Tuning a minibinder against an Acorus exonuclease domain protein

The starting design is a helical minibinder of 68 residues: ELIYLLNLLFDYNQSRRQGDYERADRAMRVALQYLREDFPDNPELAAVFERAAESGDLREFAEFMRRN

Its target is a 3'-5' exonuclease domain-containing protein from Acorus, or possibly one domain of it: MTDPSRITIERLSDYTFTVQFFNDAHITTTVTTTDDVVTEWVNHVFFIQQCHGSRLIVGLDIDWRPKINGHQDKSVAMFKLCVGDLCLVFRFLPHRNLPNALFNLLSSRQFIFVGVWNNGDYEELFLNYQIRMLNAYDLRMVAVEKSGRGEMLGMLLTGLAREVLGREVEKPRGLRHAMWEHMSLNVEQIMYACVDAFLVLQIGRQLL

The two are predicted to dock like this:
Amino acid sequence: MTDPSRITIERLSDYTFTVQFFNDAHITTTVTTTDDVVTEWVNHVFFIQQCHGSRLIVGLDIDWRPKINGHQDKSVAMFKLCVGDLCLVFRFLPHRNLPNALFNLLSSRQFIFVGVWNNGDYEELFLNYQIRMLNAYDLRMVAVEKSGRGEMLGMLLTGLAREVLGREVEKPRGLRHAMWEHMSLNVEQIMYACVDAFLVLQIGRQLL
Amino acid sequence: ELIYLLNLLFDYNQSRRQGDYERADRAMRVALQYLREDFPDNPELAAVFERAAESGDLREFAEFMRRN
Repeated sequence: MTDPSRITIERLSDYTFTVQFFNDAHITTTVTTTDDVVTEWVNHVFFIQQCHGSRLIVGLDIDWRPKINGHQDKSVAMFKLCVGDLCLVFRFLPHRNLPNALFNLLSSRQFIFVGVWNNGDYEELFLNYQIRMLNAYDLRMVAVEKSGRGEMLGMLLTGLAREVLGREVEKPRGLRHAMWEHMSLNVEQIMYACVDAFLVLQIGRQLL
Repeated sequence: ELIYLLNLLFDYNQSRRQGDYERADRAMRVALQYLREDFPDNPELAAVFERAAESGDLREFAEFMRRN
């Protein structure tokens, strides 16, 4: 049985993969721990925005590390961003500064950020990285406003994808939480990191 | 930007409903700092924000945002 929701991934280069979700969605995904690669990706996104002359919608999903014993500070393990058919999966290694280009992107009013942010993302981005996402929308609030269905405030990303896009996406049960540790991401982890950011973007595009 | 305050109010309310009072306090701290720094001379906004935080009902703040 051929399932059009089947997800596939192909490596294109050291940092770049193509992820196919649905029959005709090809997402060029950059996976990196390197500040210069992030900076180049972000600069390209700003260039695209300037060429279009209007604000672009960015799907954003953040994986946070657990708090370290005795510390209240949180750190980001991974940033996942999707704009159009371009995706960035940036593993943020411990004890590193945030690249300036990414700070500028997340703080920019030239983009509309959408997400389902269940982890104190707004306050923790400010408290730990001095980032205020001034032009951001939580998809749960947008969904309630558009539909009048108050129960959507409690939905997770998979629930919103089902209700808004009509898409069922299930992650393998064995998919580990190791994406923010010292191990490299395997191909399956990369694929689902891309899918997370892409789904957020598609839901945001549908609702906004 | 008023949407930033609405986002923090939403997170504050969700955190309190879940019993996560540390997260709620951090959200409120960030919101109050933003109000002090970016809207120091807007007592109407401060009042609407405080009523929303106390009641847990975001409708008045959302309506204020749409009108301003």

Every structure here, and every verdict on binding, is computed rather than measured.

The binder lays two helices against the target. On the first, Y4 rests on target R132, M133 and L134, N7 and L8 meet target Y122, and F10 reaches target M141. On the second, A27 sits against target E123, V30 covers target E123, F126 and L127, and E37 forms a salt bridge with target R132. This design is the current lead until a candidate improves on it.

Were the binder to carry D11S, how would it fare against the starting design? Likely better. On the first helix, D11 holds a negative charge close to target E123, which is also negative. Serine hydrogen-bonds to that glutamate instead, and binder Q14 gains a hydrogen bond to target R140. Trading repulsion for a polar contact probably explains the gain. D11S is carried forward.

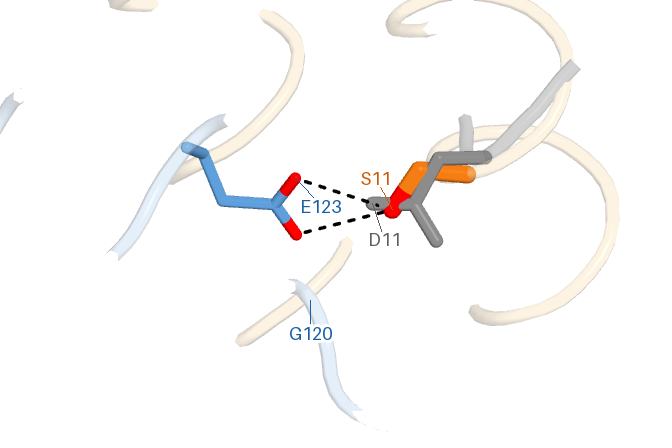
D11S beside target G120 and E123, with the old side chain gray, the new one orange and target residues blue. The close-ups each come from a single predicted structure, whose polar contacts are dashed; the text goes by what most predictions agree on, which may be fewer bonds.

Which is predicted to bind more strongly, R36A or the current lead? Neither; they look equivalent. This second-helix position makes no lasting contact with the target as arginine or as alanine, so there seems to be little to lose. The lead keeps R36.

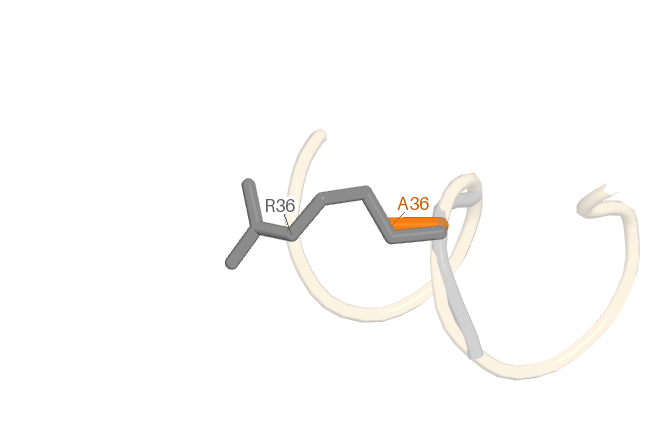
R36A, with no target residue near enough to be drawn.

If Q14R were the only difference from the current lead, would binding remain the same? Yes, it is expected to. On the first helix, Q14 hydrogen-bonds to target R140. Arginine bonds to target N118 instead, while bringing its positive charge near target R140. The exchange apparently yields no net benefit, and Q14 stays.

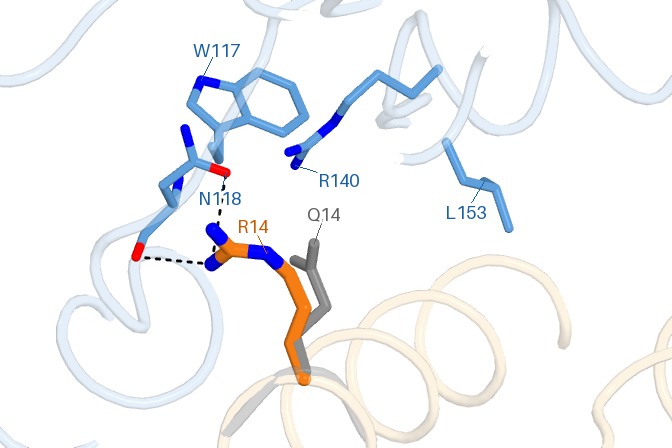
Q14R with target W117, N118, R140 and L153.

How would a candidate with R26H fare against the current lead? Likely on par. From the second helix, R26 forms a salt bridge with target E124 and leans on target L127. Histidine keeps both partners, now reaching E124 by a hydrogen bond, and also touches target E123. It seems an adequate substitute, but R26 remains.

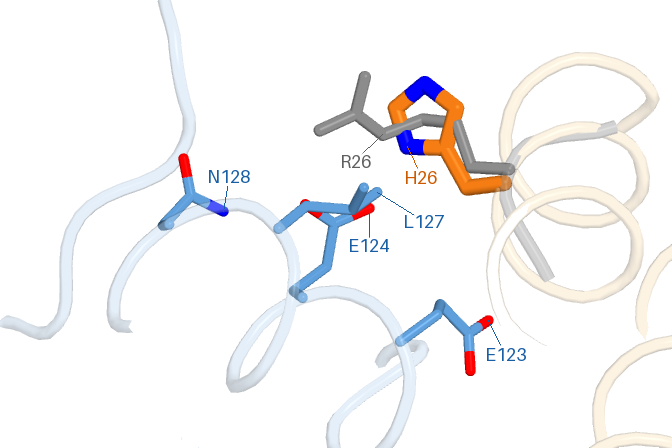
R26H with target E123, E124, L127 and N128.

Set Y34K beside the current lead: which binds more strongly? The lead, by a wide predicted margin. The ring of Y34, on the second helix, lies against target R132 and L134, whereas lysine touches only R132. Losing the broad aromatic surface and placing a positive charge beside an arginine could both contribute.

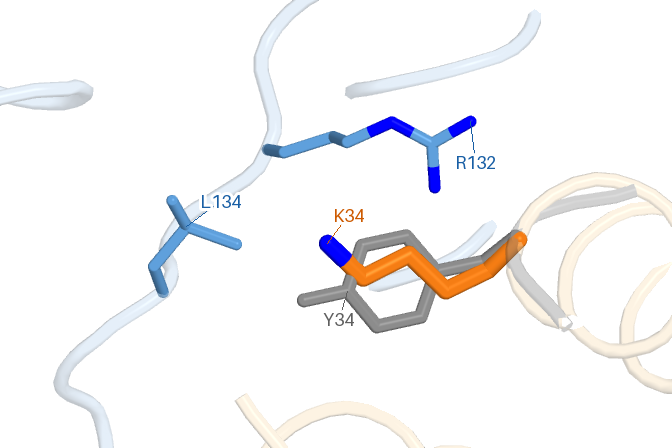
Y34K with target R132 and L134.

With A27F as the only change, would binding hold steady? No, it is predicted to fall sharply. A27 sits directly against target E123, and with phenylalanine there the binder has no reliably modelled placement. That leaves no new contacts to inspect, but the second helix plausibly lies too close to the target to admit a ring.

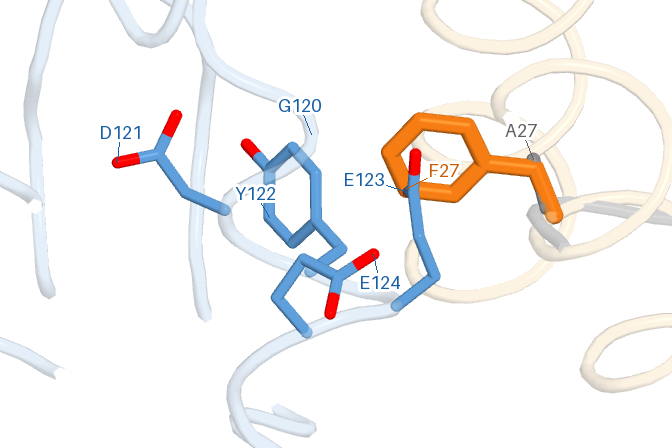
A27F laid onto the earlier design's pose, with target G120, D121, Y122, E123 and E124.

Were the binder to carry N7I, how would it compare with the current lead? Likely far worse. On the first helix, N7 rests on target Y122 and hydrogen-bonds to the backbone of target A136. How the candidate would sit is uncertain. An isoleucine side chain cannot make that hydrogen bond, which suggests that the asparagine helps fix the helix in place.

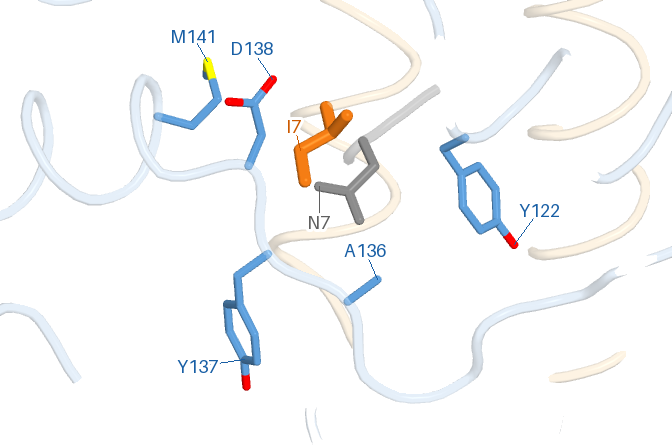
N7I with target Y122, A136, Y137, D138 and M141.

Between S11H and the current lead, which holds the target more tightly? The lead is predicted to be far stronger. Histidine gives up serine's hydrogen bond to target E123, bonding to the backbone of target W117 and touching target Y122 instead. Binder R23 also loses contact with target G120. Despite its new contacts, the larger ring may disturb the fit nearby.

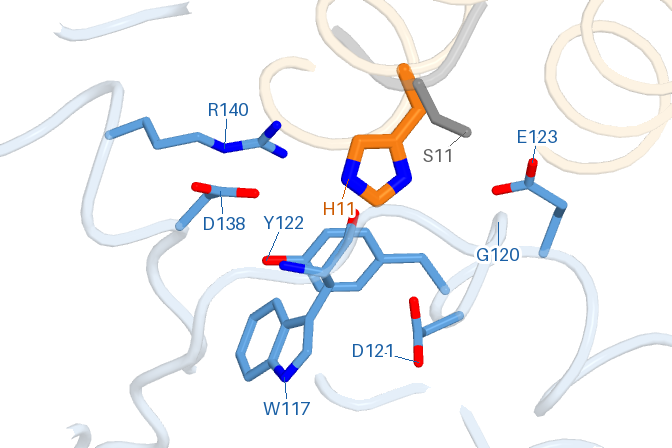
S11H amid target residues including W117, G120, Y122 and E123.

If A27R alone separated a candidate from the current lead, would binding stay the same? No, a large decrease is expected. Arginine keeps the contact with target E123 and adds a salt bridge to it, but the first helix pays: binder F10 loses target D138, and binder S11 and Q14 lose their hydrogen bonds to target E123 and R140. Together with A27F, this points to a lack of room at position 27, even for a complementary charge.

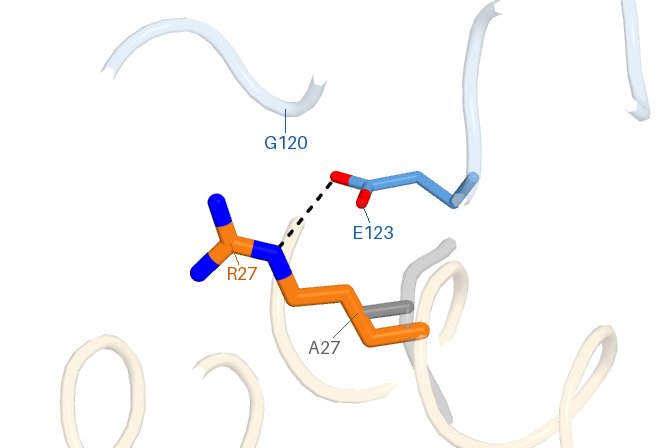
A27R with target G120 and E123.

How would the binder fare with R23Q? Likely better than the current lead. On the second helix, R23 hydrogen-bonds to the backbone of target N118 and lies along target N119 and G120. Glutamine instead bonds to target E123 and E124, while binder E22 loses its salt bridge with target K67. The shorter, neutral amide seems better placed to engage these glutamates. R23Q joins D11S in the lead.

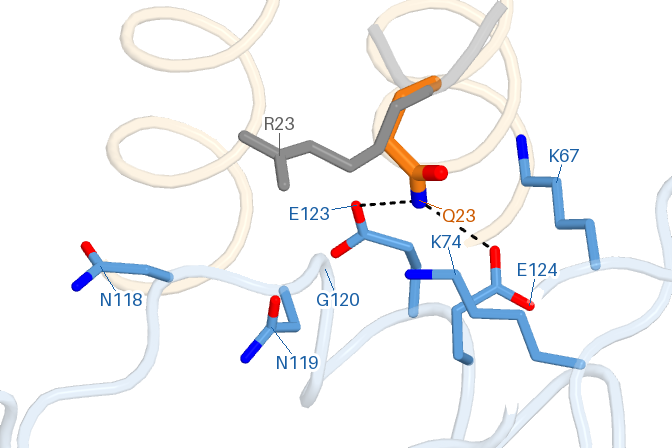
R23Q amid target residues including N118, N119, G120, E123 and E124.

Which ranks higher in predicted binding, I3T or the current lead? Neither; they appear level. Early in the first helix, I3 rests on target Y137, while the smaller threonine only grazes target L134 and A136. The hydrophobic contact appears dispensable, though the lead retains I3.

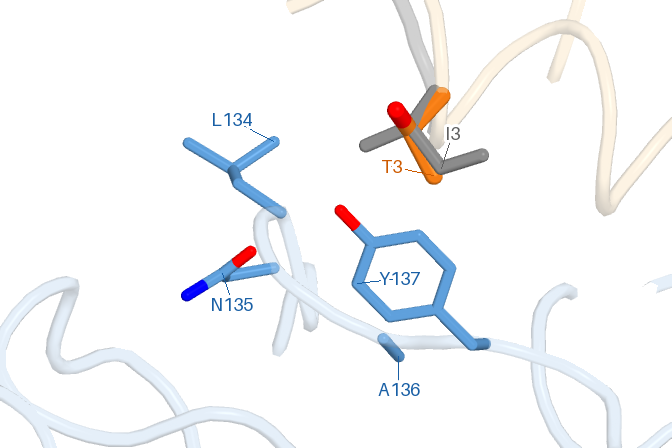
I3T with target L134, N135, A136 and Y137.

Would F10N, on its own, leave binding where it is? No, predicted binding increases. On the first helix, F10 touches target D138, R140, M141 and L153, and asparagine keeps only M141. The contacts alone do not explain the gain, although a small polar group may suit this partly charged patch better than a hydrophobic ring. F10N is carried forward.

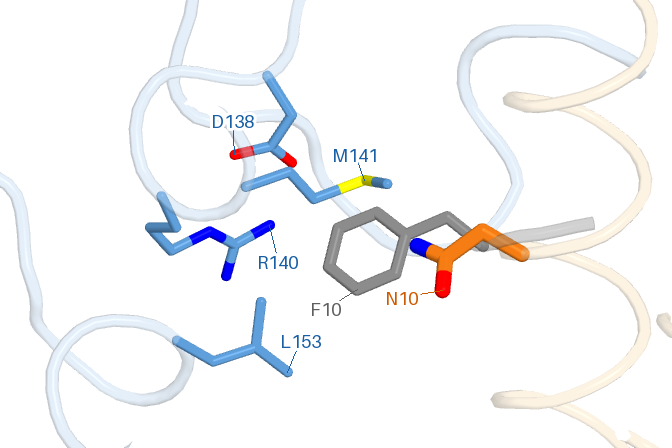
F10N with target D138, R140, M141 and L153.

Were the binder to carry Q33M, how would it fare against the current lead? Likely about as well. Glutamine and methionine both reach from the second helix to target F126. They are similar in length, and polarity seems to matter little for this contact. Q33 stays.

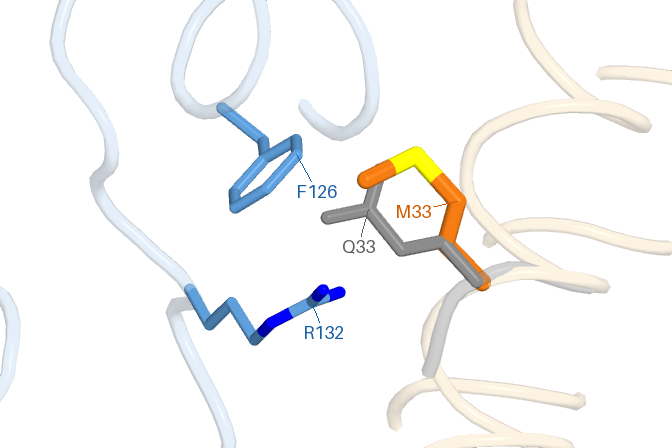
Q33M with target F126 and R132.

Does R29W or the current lead bind more strongly? They are modelled as equivalent. On the second helix, R29 only brushes target L127. Tryptophan settles against that leucine, but binder Q33 loses contact with target F126, so gain and loss may cancel. The change is not kept.

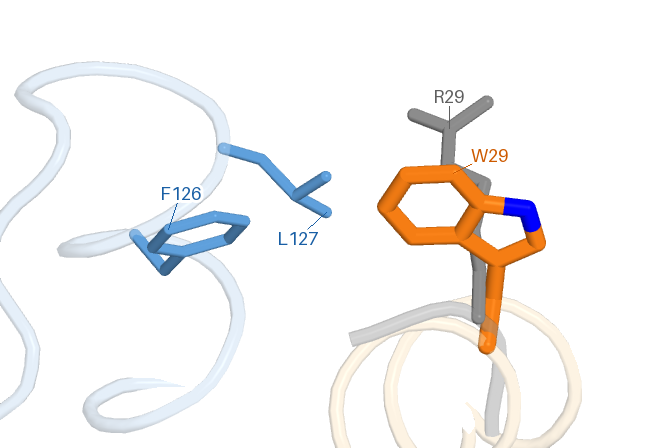
R29W with target F126 and L127.

If Y4Q were the only difference, would binding remain the same? Yes, that is the prediction. On the first helix, Y4 lies across target R132, M133 and L134, while glutamine touches target Y122 and L134 and hydrogen-bonds to target R132. Elsewhere, binder E22 and D38 gain salt bridges with target K67 and R132 respectively, binder Y34 trades target L134 for F126, and binder S15 loses its hydrogen bond to target N119. These shifts appear to balance, and Y4 stays.

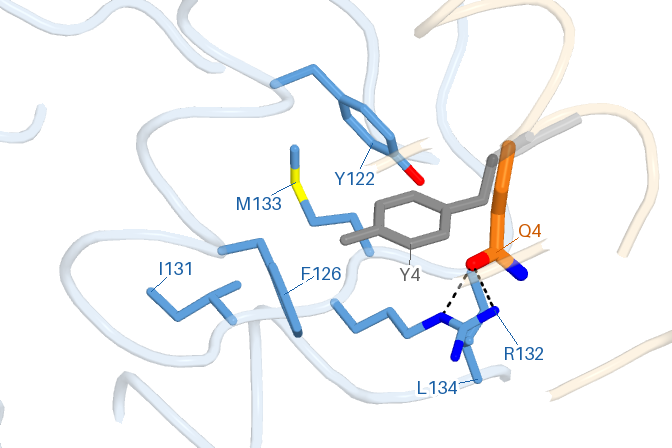
Y4Q with target Y122, F126, I131, R132, M133 and L134.

The best design combines D11S, R23Q and F10N, and is predicted to bind far better than the start, with a confidently modelled interface: ELIYLLNLLNSYNQSRRQGDYEQADRAMRVALQYLREDFPDNPELAAVFERAAESGDLREFAEFMRRN

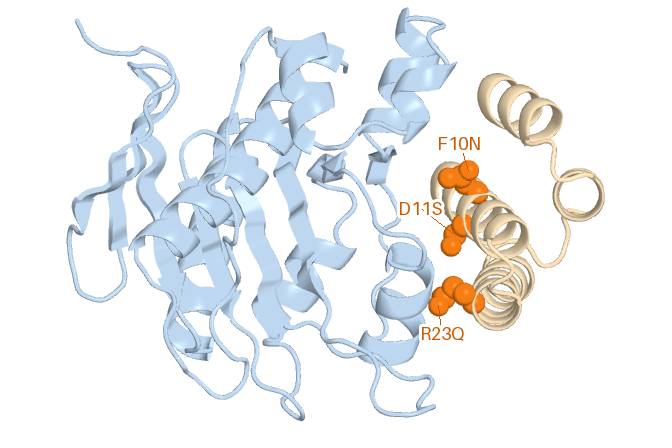
The final complex, with the target pale blue, the binder pale orange and the side chains changed by D11S, R23Q and F10N as orange spheres.

For this target, the predictions favor neutral hydrogen-bonding partners for the acidic E123 and E124: a small serine at binder position 11 and glutamine at 23. They also favor asparagine over phenylalanine at binder position 10. Binder N7 against the target backbone, the small A27 against target E123, and the aromatic Y34 against target R132 and L134 all appear to carry the interface. Binder positions 3, 4, 14, 26, 29, 33 and 36 tolerate the changes tried, without a predicted gain. The choices to avoid in the binder are a negative charge or a bulky ring at 11, a large side chain at 27, loss of the hydrogen-bonding amide at 7, and lysine in place of the ring at 34.